Engineer: The target is SixA, a putative phosphohistidine phosphatase from Calditerrivibrio nitroreducens. The site is mostly loops and helices, and the binder is an antibody Fv.

Target sequence: MKVYFIRHAIAMEREEWKDDDLKRPLTKDGIKKFKSFFKKISRSLKKPDLLIASEAERSIATAKIIARIYDIDYKIDNRINPGADIMQYKLLLDEMADNNINSVAIVGHEPDLSNFISFYIAETALSLKLKKGAIVYVKDKVLYGLIQPDLI

Starting design: VH: EVQLVQSGAEVKKPGESLKISCKGSGYTDDDVVIGWVRQMPGKGLEWMGVIYPDESFIRYSPSFQGQVTISADKSISTAYLQWSSLKASDTAMYYCARNDGEYDGNYNTILLGVWGKGTTVTVSS VL: QSVLTQPPSASGTPGQRVTISCSGSSSNSRSILFYWYQQLPGTAPKLFIYRDDERPSGVPDRFSGSKSGTSASLAISGLRSEDEADYYCAAFYLPKFLFVFGTGTKVTVL

Here is the predicted structure of the unmutated complex.
């Protein structure tokens, strides 16, 4: 199974946001940068069978950009919410495999993404740096790429 | 060169609230992780919890869950440790520590690499 | 809670090798990374070993870490008077995101 682990795009600073953190939005600049980045990547990275966001607005908004570029739908799953038990990522991926899903994209949060990816591909901690909007491409637990927005 | 500057010593009575601070460079960096460590007089080190300010992620040690509040203000590069009602048993040295910088590149596996000098908290009637 | 057990003390004469053990009381974690910290009297701890056996810049190469299963060891070769300190192991448990200190070992140089 192919998995695209995606860190949400640039959001407003937490200290500037006075409402529920789950409602904290992406910045206008963050949306623009992620759109430009993902349009370039989508030329080579095939659309997933399933696209999943957390309940956080910053994850949902990032997923909406991806969904529009690929002309696909997205789903929301609270098992990948910020601060969730990272073994919930494993349960989610196991369900996708049991349902014969060949590829899935997950828009998640740090440090949960780095910790889960490390566990998933190596069963140990790895030296990973995922900037906002970064994509980790994994196939059958093999790392194929880590793509940072500022590298392209 | 990069240092964590902790707030000064505190002398308090039981039942009072307290918020101590840890200021440093790099809290505006999206890969900073700040931990808090207690050391009671003549005792060993105890990990209290950790905050990842960029994502508002907080993880407490089970022993400290519900006993303290860890928070941060990324705009002023400051992390906080807070009690709503101090006890005499809270008398201790409190250290903050962060992951060991950008040159290490592995903030998710290297916790408590750079330490503050500590804040002494004394709680007595 | 998980406890990392260390001997309460260790000693040697200058030039000797001192080894400190660190062992977990429970094996509920699949992936463990070990750390070692030196604490000189009246000072904050300092990182000496990370990821089982790696040294930060500025830590002498006479300090070495190792891992065996759920246990870790710190070796100090060529013991010097300035090595007299408390030494703590610590472990990071993946995927639980749990960090735990050992009970501590006082090293005395005779």
């Amino acid at each position: 199974m192919k998995v695209y682990f995606i860190r949400h795009a640039i959001a407003m600073e937490r200290e500037e946001w006075k409402d529920d953190d789950l409602k904290r939005p992406l910045t206008k600049d963050g949306i623009k940068k992620f759109k430009s980045f993902f349009k370039k990547i989508s030329r080579s990275l095939k659309k997933p069978d399933l696209l999943i966001a957390s309940e956080a607005e910053r994850s949902i908004a990032t997923a909406k950009i991806i969904a529009r570029i690929y002309d696909i739908d997205y789903k929301i799953d609270n098992r990948i919410n910020p601060g969730a038990d990272i073994m919930q990522y494993k349960l989610l991926l196991d369900e996708m495999a049991d349902n014969n899903i060949n590829s899935v994209a997950i828009v998640g949060h740090e440090p949960d993404l780095s910790n889960f990816i490390s566990f998933y591909i190596a069963e140990t901690a790895l030296s990973l740096k995922l900037k906002k909007g970064a994509i980790v491409y994994v196939k059958d637990k093999v790392l194929y790429g880590l793509i940072q927005p500022d590298l392209i | 060169e990069v240092q964590l500057v902790q707030s000064g010593a505190e002398v308090k009575k039981p039942g009072e609230s307290l918020k101590i601070s840890c200021k440093g460079s790099g809290y505006t960096d999206d890969d900073v992780v700040i931990g808090w460590v207690r050391q009671m007089p003549g005792k060993g080190l105890e990990w209290m919890g950790v905050i990842y300010p960029d994502e508002s992620f907080i993880r407490y040690s089970p022993s400290f869950q519900g006993q303290v509040t860890i928070s941060a203000d990324k705009s002023i590069s400051t992390a906080y440790l807070q009690w709503s009602s101090l006890k005499a048993s809270d008398t201790a040295m409190y250290y903050c520590a962060r992951n060991d910088g950008e040159y290490d590149g592995n903030y998710n596996t290297i916790l408590l690499g750079v330490w503050g000098k500590g804040t002494t908290v004394t709680v007595s009637s | 809670q998980s406890v990392l057990t260390q001997p309460p003390s260790a000693s040697g004469t200058p030039g000797q090798r001192v080894t400190i053990s660190c062992s977990g009381s429970s094996s509920n974690s699949r992936s463990i990374l070990f750390y070692w910290y030196q604490q000189l009297p009246g000072t904050a701890p300092k990182l000496f070993i990370y990821r089982d056996d790696e040294r930060p810049s500025g830590v002498p190469d006479r300090f070495s870490g190792s891992k065996s299963g759920t246990s870790a060891s710190l070796a100090i070769s060529g013991l010097r008077s300035e090595d007299e300190a408390d030494y703590y192991c610590a472990a990071f448990y993946l995927p639980k995101f749990l960090f735990v200190f050992g009970t501590g070992t006082k090293v005395t140089v005779l």

Analyst: Numbering is sequential along each chain, and binder residues are marked VH or VL. VH faces the target's basic Arg7, Arg58 and Lys132, while VL covers nonpolar Met87, Phe119 and Ala125. All structures and substitution effects here are computed predictions, not measurements.

Engineer: The first trial changes VH Thr109 to Ser and VL Ser31 to Asp. The threonine grazes target Ala125 and Leu126, and the serine hydrogen-bonds to target Glu123's backbone. What happens?

Analyst: The pair is predicted to weaken binding sharply, leaving no reliable pose. The aspartate may repel Glu123, though its effect isn't isolated.

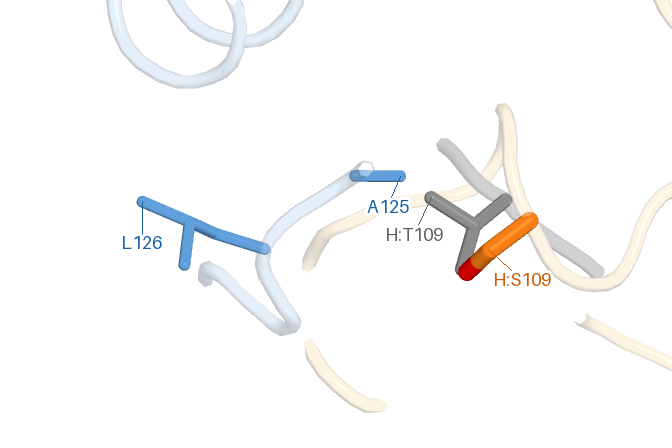
VH Thr109 to Ser near target Ala125 and Leu126, with the old side chain gray, the new one orange and target residues blue. Dashes in these pictures mark polar contacts in a single prediction; the discussion ignores those that don't recur across predictions.

Engineer: What about VH Ser56 to Arg with VL Leu94 to Val? The serine hydrogen-bonds to target Arg14, and the leucine rests against target Asn115, Phe119, Thr124 and Ala125.

Analyst: They are expected to reduce affinity greatly, and no convincing complex emerges. Arginine might repel Arg14, and valine might not span leucine's patch.

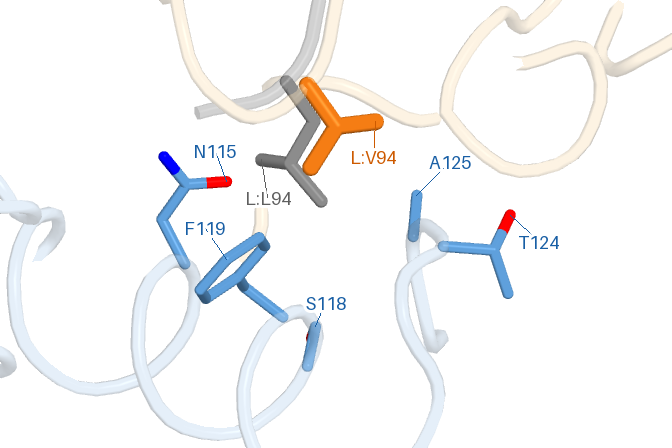
VL Leu94 to Val near target Asn115, Phe119 and Ala125.

Engineer: And VH Tyr52 to Leu, Ser56 to Thr and Thr109 to Asp? Here the tyrosine lies against target Glu110 and Pro111.

Analyst: This is predicted to be strongly deleterious, with the Fv's placement uncertain. Losing the ring against Pro111 is one possible cause.

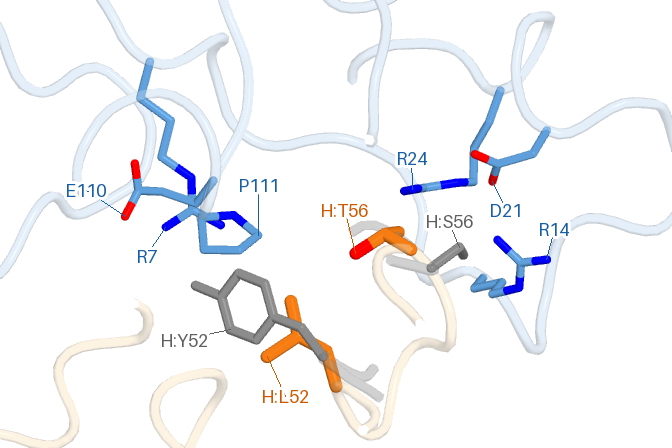
VH Ser56 to Thr and Tyr52 to Leu near target Arg14, Glu110 and Pro111.

Engineer: How does VL Ser31 to Tyr fare alone, replacing that hydrogen-bond partner of target Glu123?

Analyst: It is predicted to weaken binding. There is no dependable pose to inspect, but a bulky ring probably cannot reproduce serine's close backbone contact.

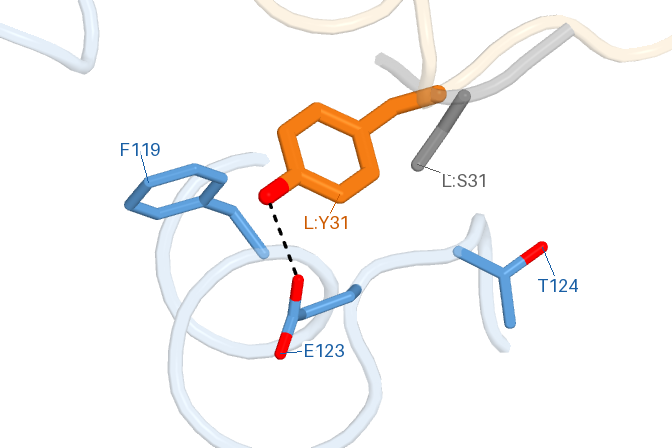
VL Ser31 to Tyr near target Phe119, Glu123 and Thr124.

Engineer: Next come VH Asp31 to Glu, VH Asn108 to Met and VL Leu33 to Ser. The originals respectively form a salt bridge with target Lys129, touch Ser114 and cover Ala125. The result?

Analyst: Together they are expected to reduce affinity steeply, and the pose is unresolved. Lost nonpolar cover on Ala125 could contribute.

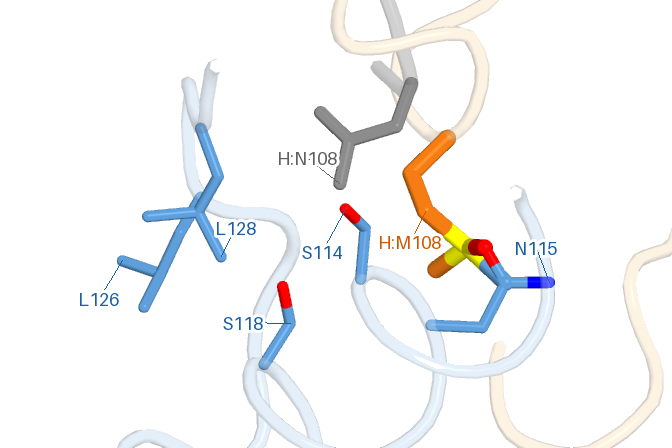
VH Asn108 to Met near target Ser114, Asn115 and Leu126.

Engineer: What of VH Asn108 to Val and Thr109 to Gln, at the positions beside target Ser114, Ala125 and Leu126?

Analyst: That trial is predicted to be deleterious. It yields no trustworthy contacts to explain why.

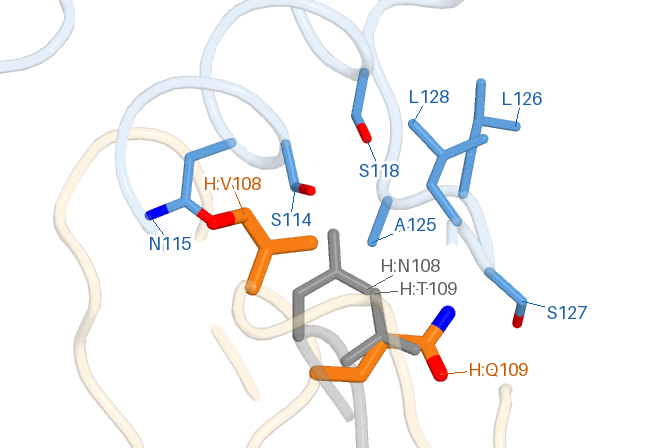
VH Asn108 to Val and Thr109 to Gln near target Ser114, Ala125 and Leu126.

Engineer: And VH Asn108 to Thr with VL Arg51 to Ser? The asparagine touches target Ser114, and the arginine hydrogen-bonds to target Ser127.

Analyst: These are predicted to weaken binding, again without a settled pose. Serine may be too short to reach Ser127.

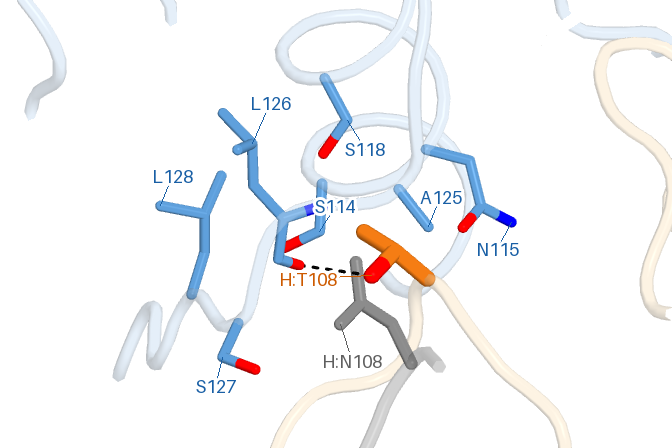
VH Asn108 to Thr near target Ser114, Asn115 and Ser127.

Engineer: Still from the starting design, what about VH Ser56 to Leu and Gly105 to Pro? The serine bonds to target Arg14, while the glycine skims target Leu128 and Lys129.

Analyst: The pair is predicted to strengthen binding and becomes the running best. VH Leu56 lies against target Arg14 and Asp21, while VH Pro105 makes no lasting contact. VH Glu55 gains a salt bridge to target Arg24, and VH Arg59 bonds to target Gly83's backbone, though some packing on target Glu110 and Pro111 goes. Leucine may suit arginine's aliphatic stem, and proline may stiffen CDR-H3. Either could be responsible.

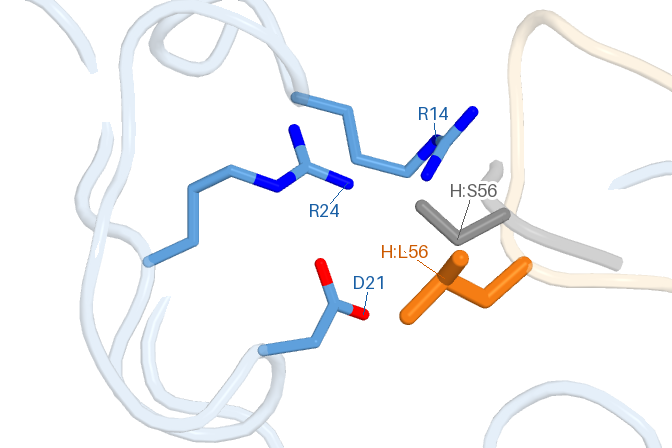
VH Ser56 to Leu near target Arg14, Asp21 and Arg24.

Engineer: On that design, take VH Leu56 to Asn, VL Leu33 to Phe and VL Phe92 to Leu. The first position contacts target Arg14 and Asp21, and the others target Ala125. What follows?

Analyst: The combination is expected to reduce affinity severely, with no credible pose. It may disturb nonpolar packing at both patches.

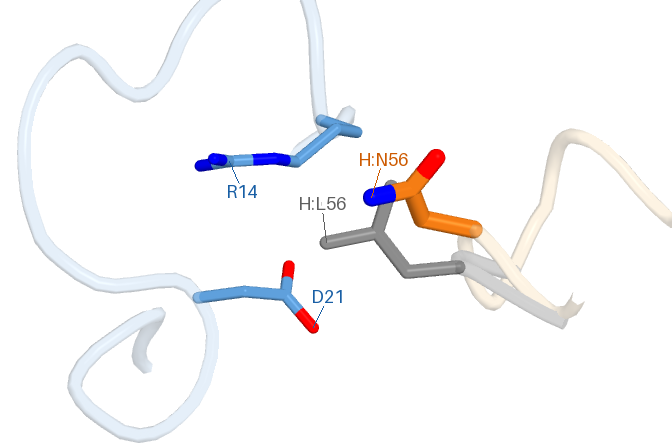
VH Leu56 to Asn near target Arg14 and Asp21.

Engineer: How about VH Asp30 to Glu, VH Tyr107 to Phe and VL Leu94 to Glu? The aspartate grazes target Lys132, the tyrosine bonds to Glu110 and leans on it and Pro111, and the leucine contacts Asn115 and Ala125.

Analyst: They are predicted to be deleterious. The Fv docks differently, with VH Phe107 against target Glu57, VL Glu94 paired with target Lys64, and VH Glu30 lacking a steady partner. A charge at VL 94 may fit the original patch poorly, and a new salt bridge elsewhere need not compensate.

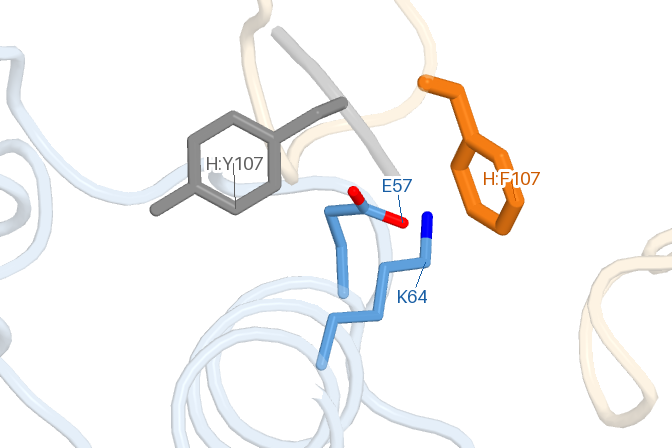
VH Tyr107 to Phe with target Glu57 and Lys64, the old binder overlaid on the new pose.

Engineer: And VH Val33 to Phe, Pro53 to Tyr and Tyr107 to Gly? The valine has no stable contact, the proline's backbone bonds to target Arg14, and the tyrosine engages target Glu110 and Pro111.

Analyst: This set is expected to enhance affinity and is carried forward. VH Phe33 now meets target Pro111, VH Tyr53 keeps the backbone bond, and VH Gly107 gives up the tyrosine's contacts. VH Glu55 gains a hydrogen bond to target His109, and VH Thr109 one to target Ser127, while VH Asn106 and Asn108 lose some packing. One ring may replace another at Pro111, letting CDR-H3 resettle, but no substitution is isolated.

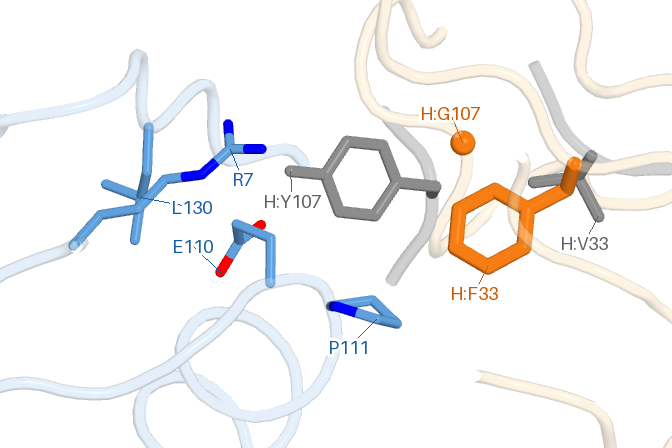
VH Tyr107 to Gly and Val33 to Phe near target Glu110 and Pro111.

Engineer: What does VL Pro95 to Val do? The proline sits against target Ile86, Met87 and Phe119.

Analyst: It is predicted to be beneficial and joins the running best. Valine keeps Met87 and Phe119, VL Leu94 takes over Ile86, and VH Arg59 gains a salt bridge to target Asp85. Removing proline's constraint may let the loop adjust while staying nonpolar.

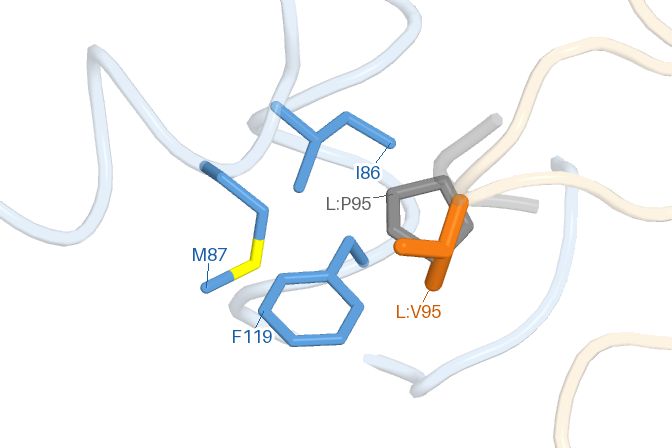
VL Pro95 to Val near target Ile86, Met87 and Phe119.

Engineer: Then VH Asp54 to Asn with VL Ser31 to Met? The aspartate pairs with target Arg7 and Lys132, though acidic Glu13 is close. The serine now only brushes target Glu123 and Thr124.

Analyst: That is predicted to weaken binding. VH Asn54 loses both salt bridges. VL Met31 reaches target Phe119 and Glu123, but VL Phe92 and Leu94 shed contacts. The missing charge and the disturbed packing are both plausible causes.

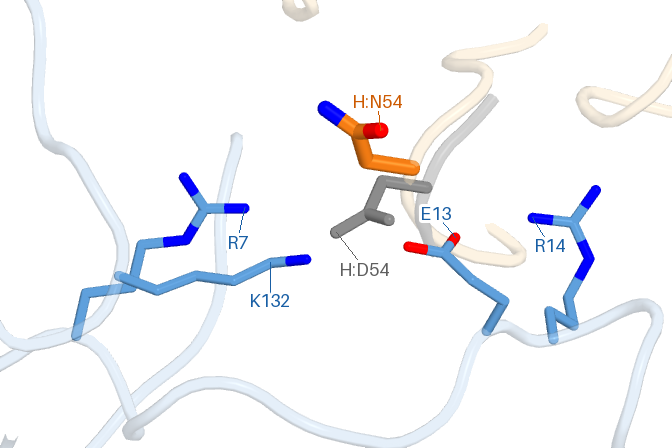
VH Asp54 to Asn near target Arg7, Glu13 and Lys132.

Engineer: What about VH Arg59 to Lys, VH Thr109 to Arg and VL Val95 to Ile? The arginine holds target Gly83 and Asp85, the threonine Ala125 through Ser127, and the valine Met87 and Phe119.

Analyst: They are predicted to be highly deleterious. VH Lys59 hardly reaches its partners, VH Arg109 retains only Ala125, and VH Asp31 loses its bridge to target Lys129. VL Ile95 keeps valine's contacts, so the VH substitutions seem the likelier cause.

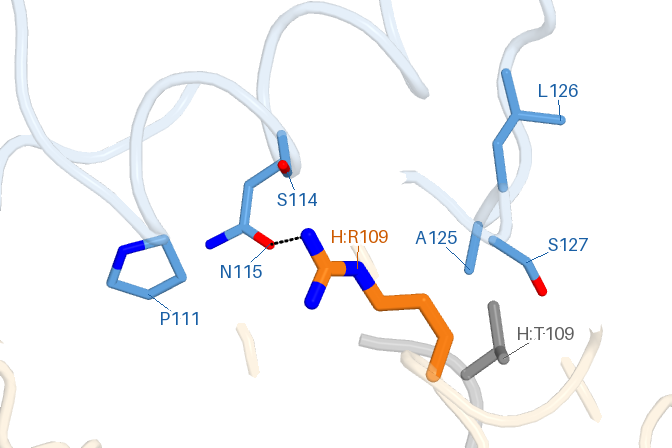
VH Thr109 to Arg near target Ala125, Leu126 and Ser127.

Engineer: And VL Phe92 to Val alone, where the ring rests on target Ala125?

Analyst: It is expected to reduce affinity greatly. Valine makes no lasting contact, VL Leu94 leaves target Ile86 and Ser118, and VH Arg59 loses target Asp85, despite new VH hydrogen bonds elsewhere. The ring may brace the surrounding loops.

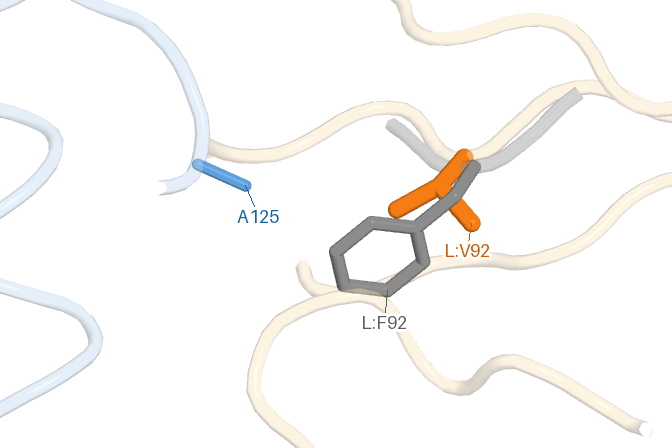
VL Phe92 to Val near target Ala125.

Engineer: Which design is best overall?

Analyst: The one carrying VH Phe33, Tyr53, Leu56, Pro105 and Gly107 with VL Val95. It is predicted to bind far more strongly than the start, through a confidently modelled interface.

Its sequence: VH: EVQLVQSGAEVKKPGESLKISCKGSGYTDDDVFIGWVRQMPGKGLEWMGVIYYDELFIRYSPSFQGQVTISADKSISTAYLQWSSLKASDTAMYYCARNDGEYDPNGNTILLGVWGKGTTVTVSS VL: QSVLTQPPSASGTPGQRVTISCSGSSSNSRSILFYWYQQLPGTAPKLFIYRDDERPSGVPDRFSGSKSGTSASLAISGLRSEDEADYYCAAFYLVKFLFVFGTGTKVTVL

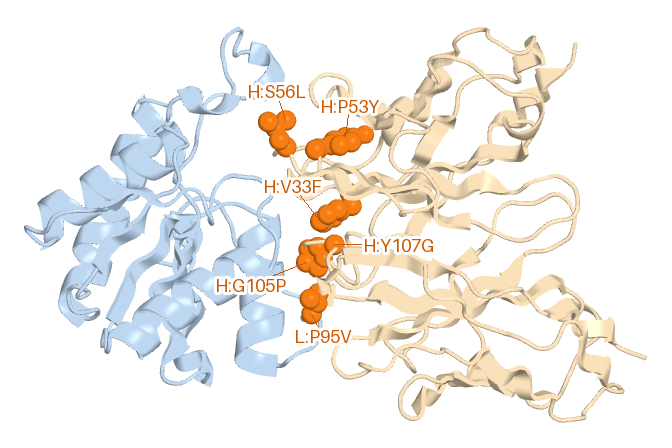
The final complex, with the target pale blue, the binder pale orange and side chains differing from the start as orange spheres.

Engineer: So what does this target want from a binder?

Analyst: The predictions favor acids at VH 31, 54 and 55 facing target Arg7, Arg58, Lys129 and Lys132, and VH Arg59 opposite target Asp85. They favor aromatics at VH 33, 52 and 57 around target Pro111, with glycine at VH 107, leucine at VH 56 against target Arg14, and threonine at VH 109 beside target Ser127. Nonpolar VL Leu33, Phe92, Leu94 and Val95 suit the target's Ile86, Met87, Phe119 and Ala125 patch.

They argue against shrinking VL Phe92 or enlarging VL Ser31 and, less certainly, against neutralizing VH Asp54, charging VL Leu94 or replacing VH Asn108 and Thr109. Only VL 31, 92 and 95 are varied alone, so the other preferences rest on combined substitutions and modelled contacts.